# A three-helix minibinder at the surface of DinB

The starting design was a 64-residue helical minibinder that set its second and third helices against the bacterial damage-inducible protein DinB.

The target: MSMAAVLLPEFDQEMASTRRVLERVPDGNPDWKPHPKSFSLAHLAQLLARMPGWIGQTLTSTELELGTGGGYSNQPTTSLLETFDENVRRAREAIAASTDAEYDVPWSLKVHGHVAFTLPRRAVVRQHMGHLSHHRGQMTVYLRLLDVPVPSVYGPTADESWQG

The starting binder: MTIEEVREEAIEKVRQYAPRDMSMFLDLEGYLKKMMKLAKENGFNEEEFEKAVERIVEVIREMQ

Co-folded model of the target and the binder:
Amino acid sequence: MSMAAVLLPEFDQEMASTRRVLERVPDGNPDWKPHPKSFSLAHLAQLLARMPGWIGQTLTSTELELGTGGGYSNQPTTSLLETFDENVRRAREAIAASTDAEYDVPWSLKVHGHVAFTLPRRAVVRQHMGHLSHHRGQMTVYLRLLDVPVPSVYGPTADESWQG
Amino acid sequence: MTIEEVREEAIEKVRQYAPRDMSMFLDLEGYLKKMMKLAKENGFNEEEFEKAVERIVEVIREMQ
């Protein structure tokens, strides 16, 4: 079974679940944190919207160059969903078009011209999937603490039966 | 804040992440932007900016 055939069903389920969580993020509390050392709500939401784009980027380039043009900013949930949807569309397209050999291609993260690390694309893509699930889990706790109904992800919540 | 102070704040933040956590790199983009702005406001000290970035990357590599 090809990498694409394995990844696509998981990707679709994970992105659908992630979208349901992201939809619930309220606009009124961007700087709210559960603890001074935690991500703000706006930071975590923006991270969830951007992470699917990293999957597509990993499969369409051999490196990512980080420079001075990035960073976090507060954005309304409607804008984050537009970003998320486009990132998911591009990532899905990249996975569907991929061949198994491409997952052995080395991929480098660069910071202002300096290589921070190099890994095979297969490892980077798997790290993105795992990290997305981790941060999505953090967001469900944020939603609970803000008294927002928590959607199902892998099973029912107090607010919702599983929506698989 | 000085470039050195922002660099140290960036290093402190970077060390809170797992070695290859991509969310760390989103935080880092913000620190790079802030240091570049400070470099430009202070007569554009490219050498000071580059040394700060190199130090941060050195820390990231040590974490690997």

Along binder helix 2, M22 and L26 lay against the target's W54, while F25 rested among its L66, L109, V111, A116 and F117. Farther along, that helix followed the target's glycine-rich loop around T68. Binder helix 3 ran past the target's H112 and H114 to the strand carrying V115.

Every structure and binding effect here came from calculation, with nothing measured at the bench. At each step, a script made several mutations together in the parent sequence, meaning the best design up to that point.

## The target's loops and strand edge

The first step introduced Y17H, L32H and R61T, and predicted binding was far weaker. The binder's L32 had packed against the target's G67 and T68, and R61 had hydrogen-bonded to the backbone of V115, whereas Y17 only grazed F39. The variant could not be placed reliably, so its new contacts were unknown. Threonine may simply have been too short to reach that backbone.

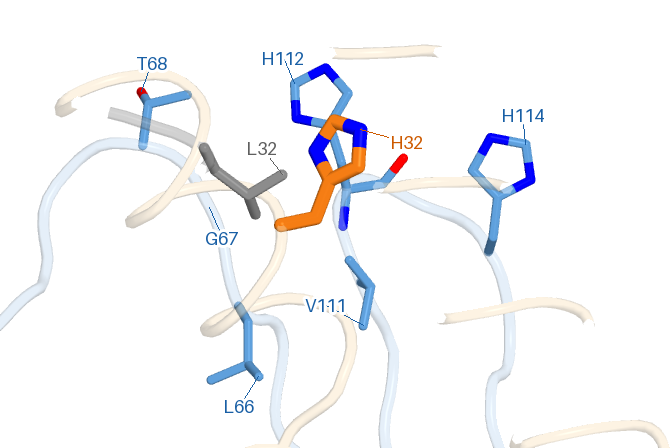
L32H, overlaid on the parent's pose near target G67, T68 and V111, with the old side chain gray, the new one orange and target residues blue. Here and below, any dashes link polar atoms that lie close in one sampled model; only those that persist from model to model count as bonds in the text.

With K33L, E50Q and E54P, the binder was much less likely to bind, by the model. In the parent sequence, K33 had touched the target's T68, E50 had hydrogen-bonded to H112, and E54 had leaned on H114. No dependable pose emerged. A proline in the middle of helix 3 could have distorted it, and glutamine removed a negative charge beside the target's histidines.

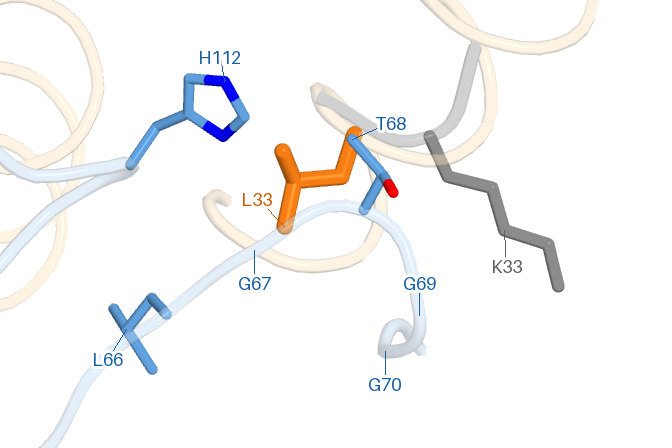
K33L, overlaid on the parent's pose beside target T68, G69 and G70.

Step 3, combining L26H, D27N and R61N, underperformed badly in silico. Binder L26 had sat against the target's W54 and Y72, D27 had been at the fringe, and R61 had reached the V115 backbone. The binding mode became uncertain, perhaps because a polar histidine suited that aromatic patch less well than leucine did.

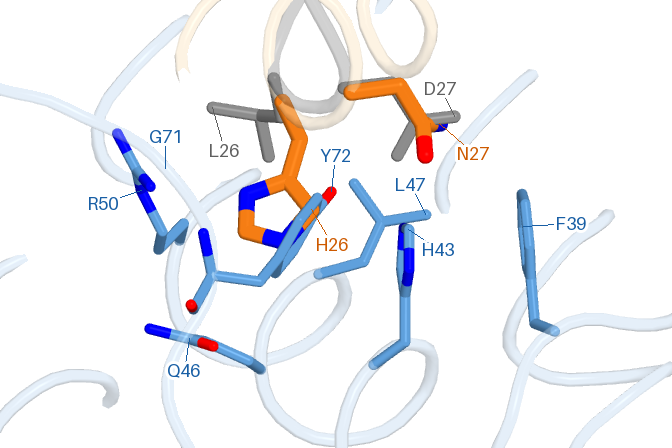
L26H and D27N, overlaid on the parent's pose near target F39, H43 and Y72.

D21S, F25N and M36A came next, and predicted binding again fell sharply. Binder D21 had touched the target's H131 and M36 its T68, but F25 had occupied the broad hydrophobic patch between L66 and F117. There was no trustworthy pose to inspect. Still, a small polar asparagine seemed a poor substitute for a ring among those greasy side chains.

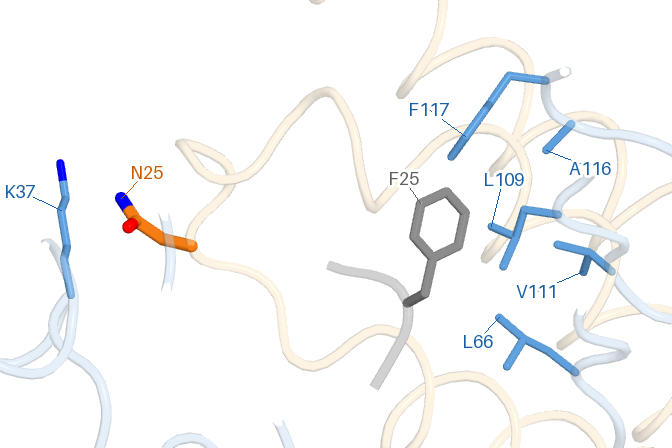
F25N, overlaid on the parent's pose among target L66, L109, V111, A116 and F117.

## Helix 2, from the histidines to the glycine-rich loop

Step 5 brought S23D, D27E and E54K, and the variant outperformed the parent sequence in silico. Binder S23 had hardly reached the target, but D23 packed against F39 and H135 and hydrogen-bonded to H131 and H135. A carboxylate is a natural partner for histidine, which may explain the gain. E27 made no lasting contact, K54 lay against H114 as the glutamate had, and binder L32 let go of T68. All three mutations were carried forward.

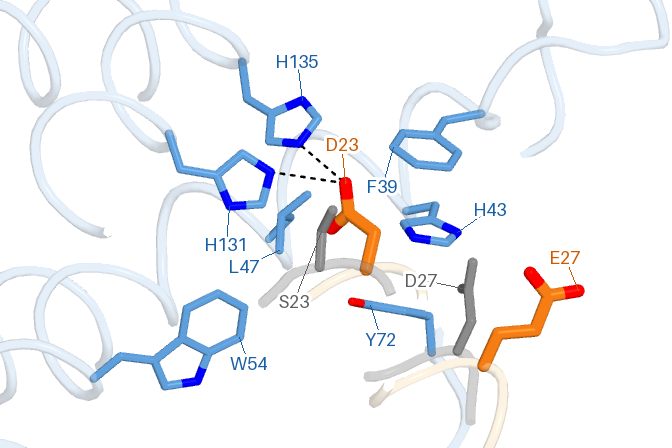
S23D and D27E with target F39, H43, H131 and H135.

Predicted binding was far weaker after E29F, F49M and I60V. Binder F29 kept the glutamate's contact with the target's L66 and added G67, while V60 stayed as marginal as the isoleucine. M49, however, lost the phenylalanine's contact with H112, suggesting that a ring served better there. Binder M22 also shifted from L109 and H128 toward H131.

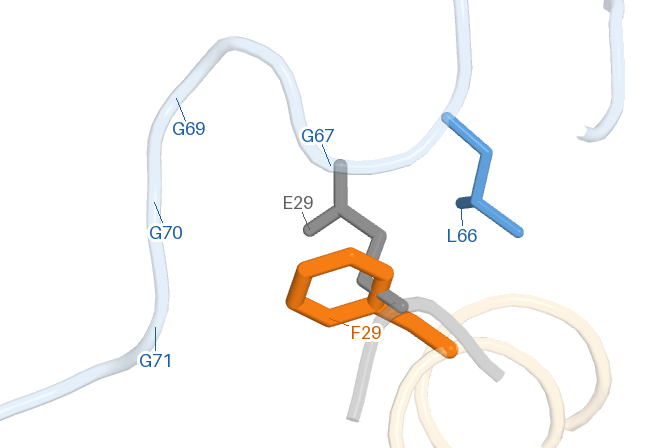
E29F beside target L66, G67 and G70.

E29K, L32I and V57T made the design less likely to bind, by the model. Binder K29 added G67 to the existing contact with L66, and I32 touched the target's V111 just as leucine had. T57 retained H114 but traded V111 for A116, and binder M22 lost L109. Poorer hydrophobic packing was a possible cause, though the contacts did not settle it.

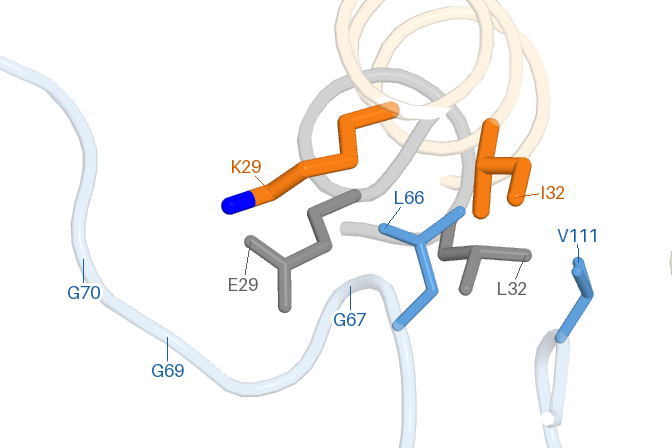
E29K and L32I near target L66, G67 and V111.

For step 8, the mutations were L26V, E29Q and G30P, and predicted binding was stronger. Binder L26 had been touching only W54, whereas V26 also met the target's G71 and Y72. Q29 extended from L66 to G69 and G70, and P30 rested on G71, where the glycine had made no stable contact. Helix 2 seemed to fit this loop more snugly, even with a proline in it.

Meanwhile, binder D23 exchanged its hydrogen bonds with H131 and H135 for bonds with H43 and Y72, and gained packing on L47. This variant became the parent sequence.

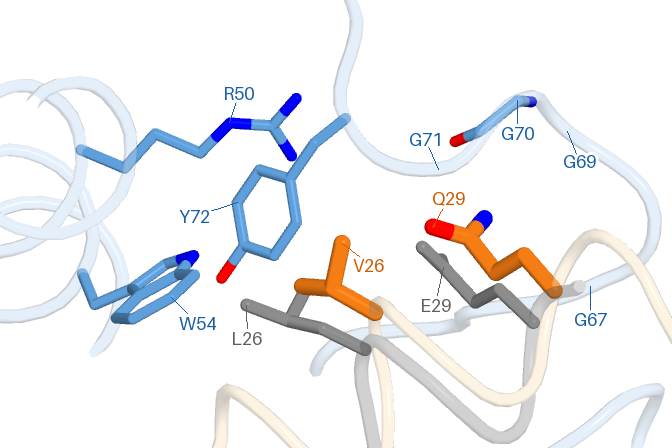
E29Q and L26V with target W54, G69, G70, G71 and Y72.

The set V26D, F49H and V57L underperformed by a wide margin in silico, and its placement was unreliable. Binder V26 had packed on W54, G71 and Y72, F49 on H112, and V57 on V111 and H114. Putting a charge against the tryptophan was probably costly, although the other two mutations could have contributed.

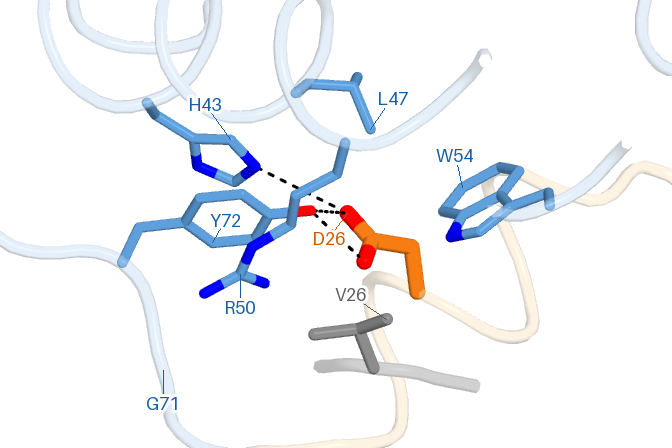
V26D near target W54, G71 and Y72.

## Helix 3 and the turn at target H112

N42R, F49Y and E50D, at step 10, left the binder more likely to bind, by the model. Position 42 had no settled contact before or after, and Y49 preserved the ring against the target's H112. Binder E50 had by then been hydrogen-bonding to H114, while the shorter D50 bonded to both H112 and H114 and packed on H112.

Farther away, binder Q29 gained hydrogen bonds to the backbone of G67 and G71, and L32 picked up L66, although L28 lost V111. The new polar contacts plausibly helped, and the three mutations joined the parent sequence.

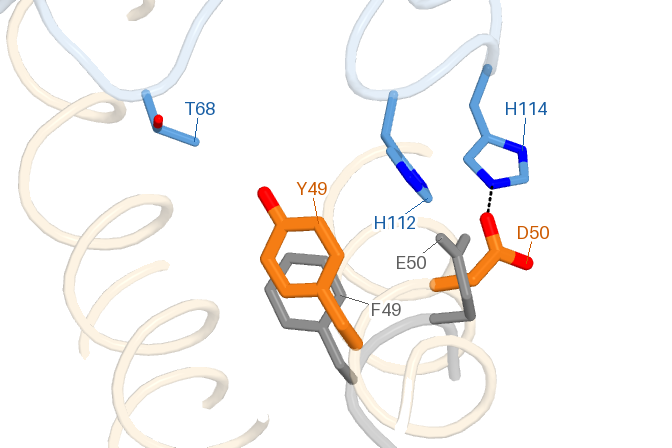
E50D and F49Y with target T68, H112 and H114.

Step 11 tried E46S, D50Q and V57N, with much weaker predicted binding and no convincing pose. Binder E46 had only brushed H112. The likelier losses were the charge of D50 between the histidines and the nonpolar fit of V57 against the target's V111, H114 and A116.

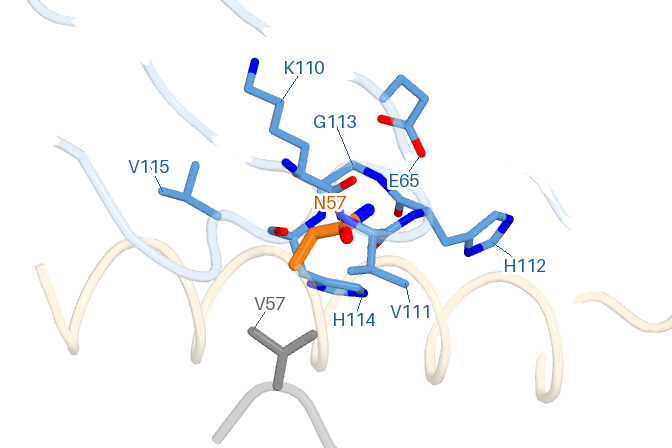
V57N, overlaid on the parent's pose beside target V111, H114 and V115.

## The flanking strands and the hydrophobic center

A variant carrying R20K, V26A and R61V was far less likely to bind, by the model. Binder K20 kept the arginine's packing on F117 and L119 and its backbone hydrogen bond to Q127. But A26 lost W54 and G71 and only skimmed Y72, and V61 stayed on A116 without bonding to the V115 backbone. Binder D23 also swung back to H131 and H135. Both alanine and valine looked too short for their positions.

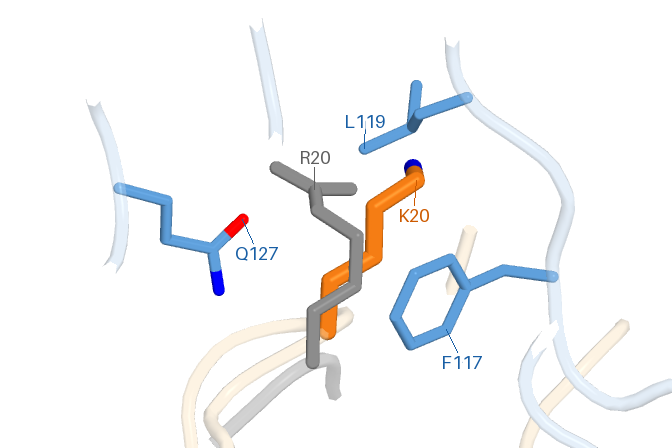
R20K with target F117, L119 and Q127.

D21L, L28A and D50M together underperformed heavily in silico, leaving the pose in doubt. Binder D21 and L28 had made only glancing contact with the target's H131 and L66, respectively. That cast suspicion on position 50, since methionine could not reproduce the aspartate's hydrogen bonds to H112 and H114.

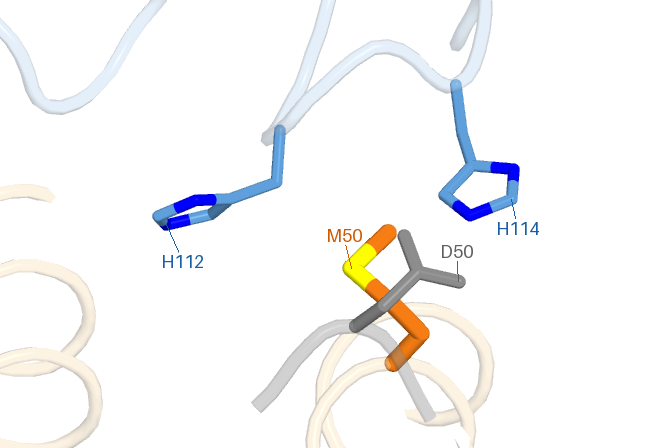
D50M beside target H112 and H114.

At step 14, D50Q, V57T and R61I gave far weaker predicted binding. All three altered the face of helix 3 that had met the target from V111 to A116. Its new position could not be established, but chemically it had given up a carboxylate, some nonpolar surface and the long donor that reached V115.

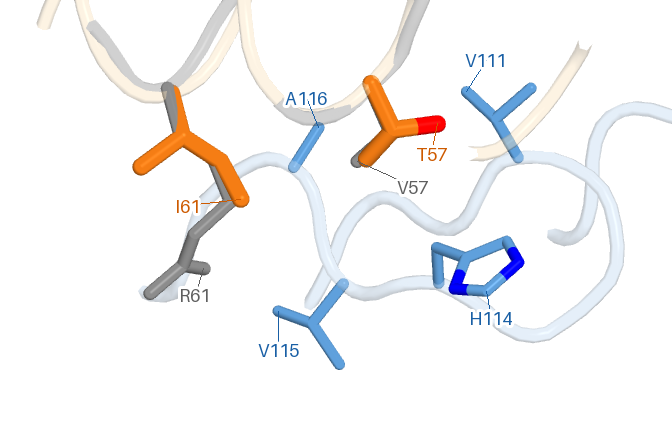
V57T and R61I near target V111, H114, V115 and A116.

By the model, D21F, Q29F and D50A made binding much less likely, and no clear pose resulted. Binder D21 had been peripheral, but Q29 had hydrogen-bonded to the backbone of G67 and G71, and D50 to the two histidines. Neither a phenylalanine nor an alanine side chain could supply such bonds.

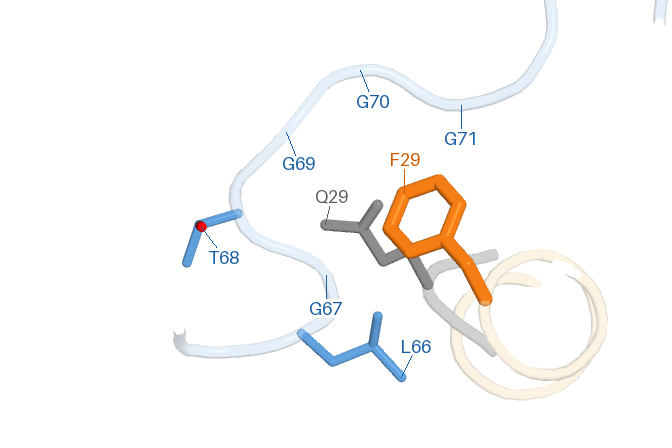
Q29F along the target loop from L66 to G71.

Predicted binding dropped steeply with F25I, Y49Q and K54H. Binder I25 held on to the target's L66 and L109 but lost V111, A116 and F117, so being hydrophobic was apparently not enough to span the patch. Q49 and H54 made only faint contact with H112 and H114, where their predecessors had packed. Binder Q29 also lost its bond to G71.

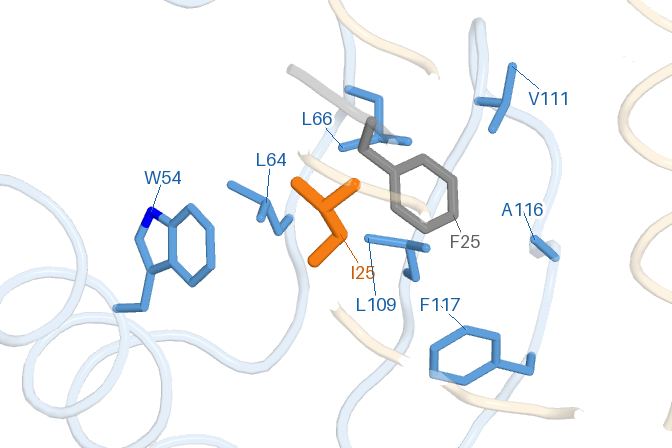
F25I with target L66, L109, V111, A116 and F117.

Step 17 combined R20Y, E46S and D50L, which greatly underperformed the parent sequence in silico. Binder Y20 retained the arginine's contacts with F117, L119 and Q127, and S46 lost a contact that had been tenuous anyway. L50 still packed on H112 but bonded to neither histidine. A new hydrogen bond from binder Y49 to H112 apparently did not compensate, and D23 lost H43, L47 and Y72 while bonding to H135.

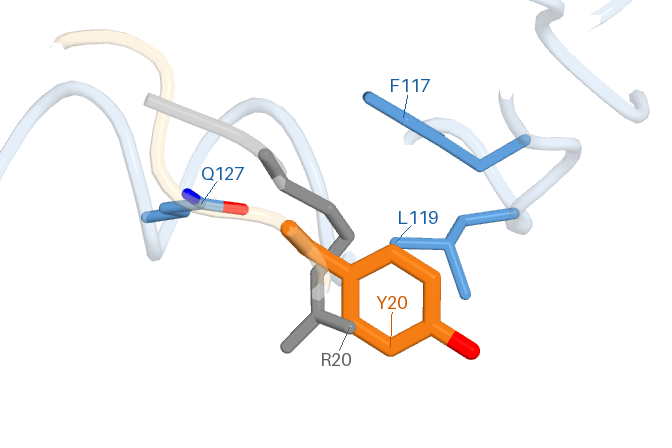
R20Y beside target F117, L119 and Q127.

## The interface as a whole

The best design was the one from step 10, carrying S23D, L26V, D27E, E29Q, G30P, N42R, F49Y, E50D and E54K. Its predicted binding was far stronger than that of the starting design, and its interface was modelled with confidence.

Its sequence: MTIEEVREEAIEKVRQYAPRDMDMFVELQPYLKKMMKLAKERGFNEEEYDKAVKRIVEVIREMQ

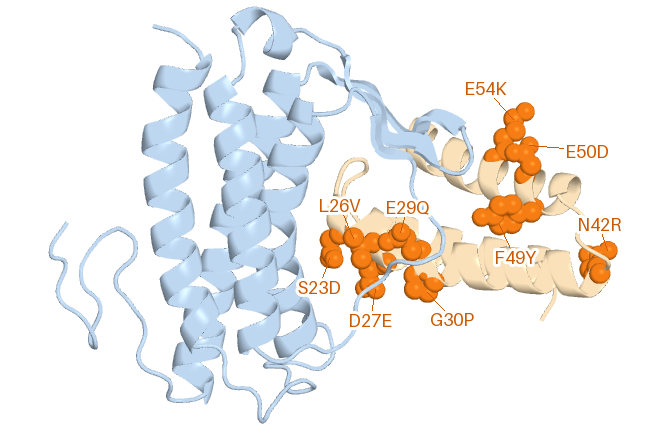
The final complex, with the target pale blue, the binder pale orange and side chains that differ from the start as orange spheres.

Because mutations always came in groups, each preference remained an inference. At the center, the predictions favored a large aromatic side chain at binder position 25, spanning the target's L66, L109, V111, A116 and F117. Beside it, they favored methionine at 22 and a mid-sized aliphatic residue such as valine at 26, both against W54.

Around that center, they favored aspartate at binder position 23, facing the target's H43 and Y72, and glutamine at 29, bonding to the backbone of the glycine-rich loop. On helix 3, they favored tyrosine or phenylalanine at 49 against H112, an acid at 50 reaching H112 and H114, valine at 57 against V111, and arginine at 61 for the V115 backbone.

The predictions argued against variants with a smaller side chain at binder position 25, a polar or tiny one at 26, a polar or bulkier one at 57, or a shorter one at 61. Most repeatedly, they disfavored designs that removed the negative charge at position 50.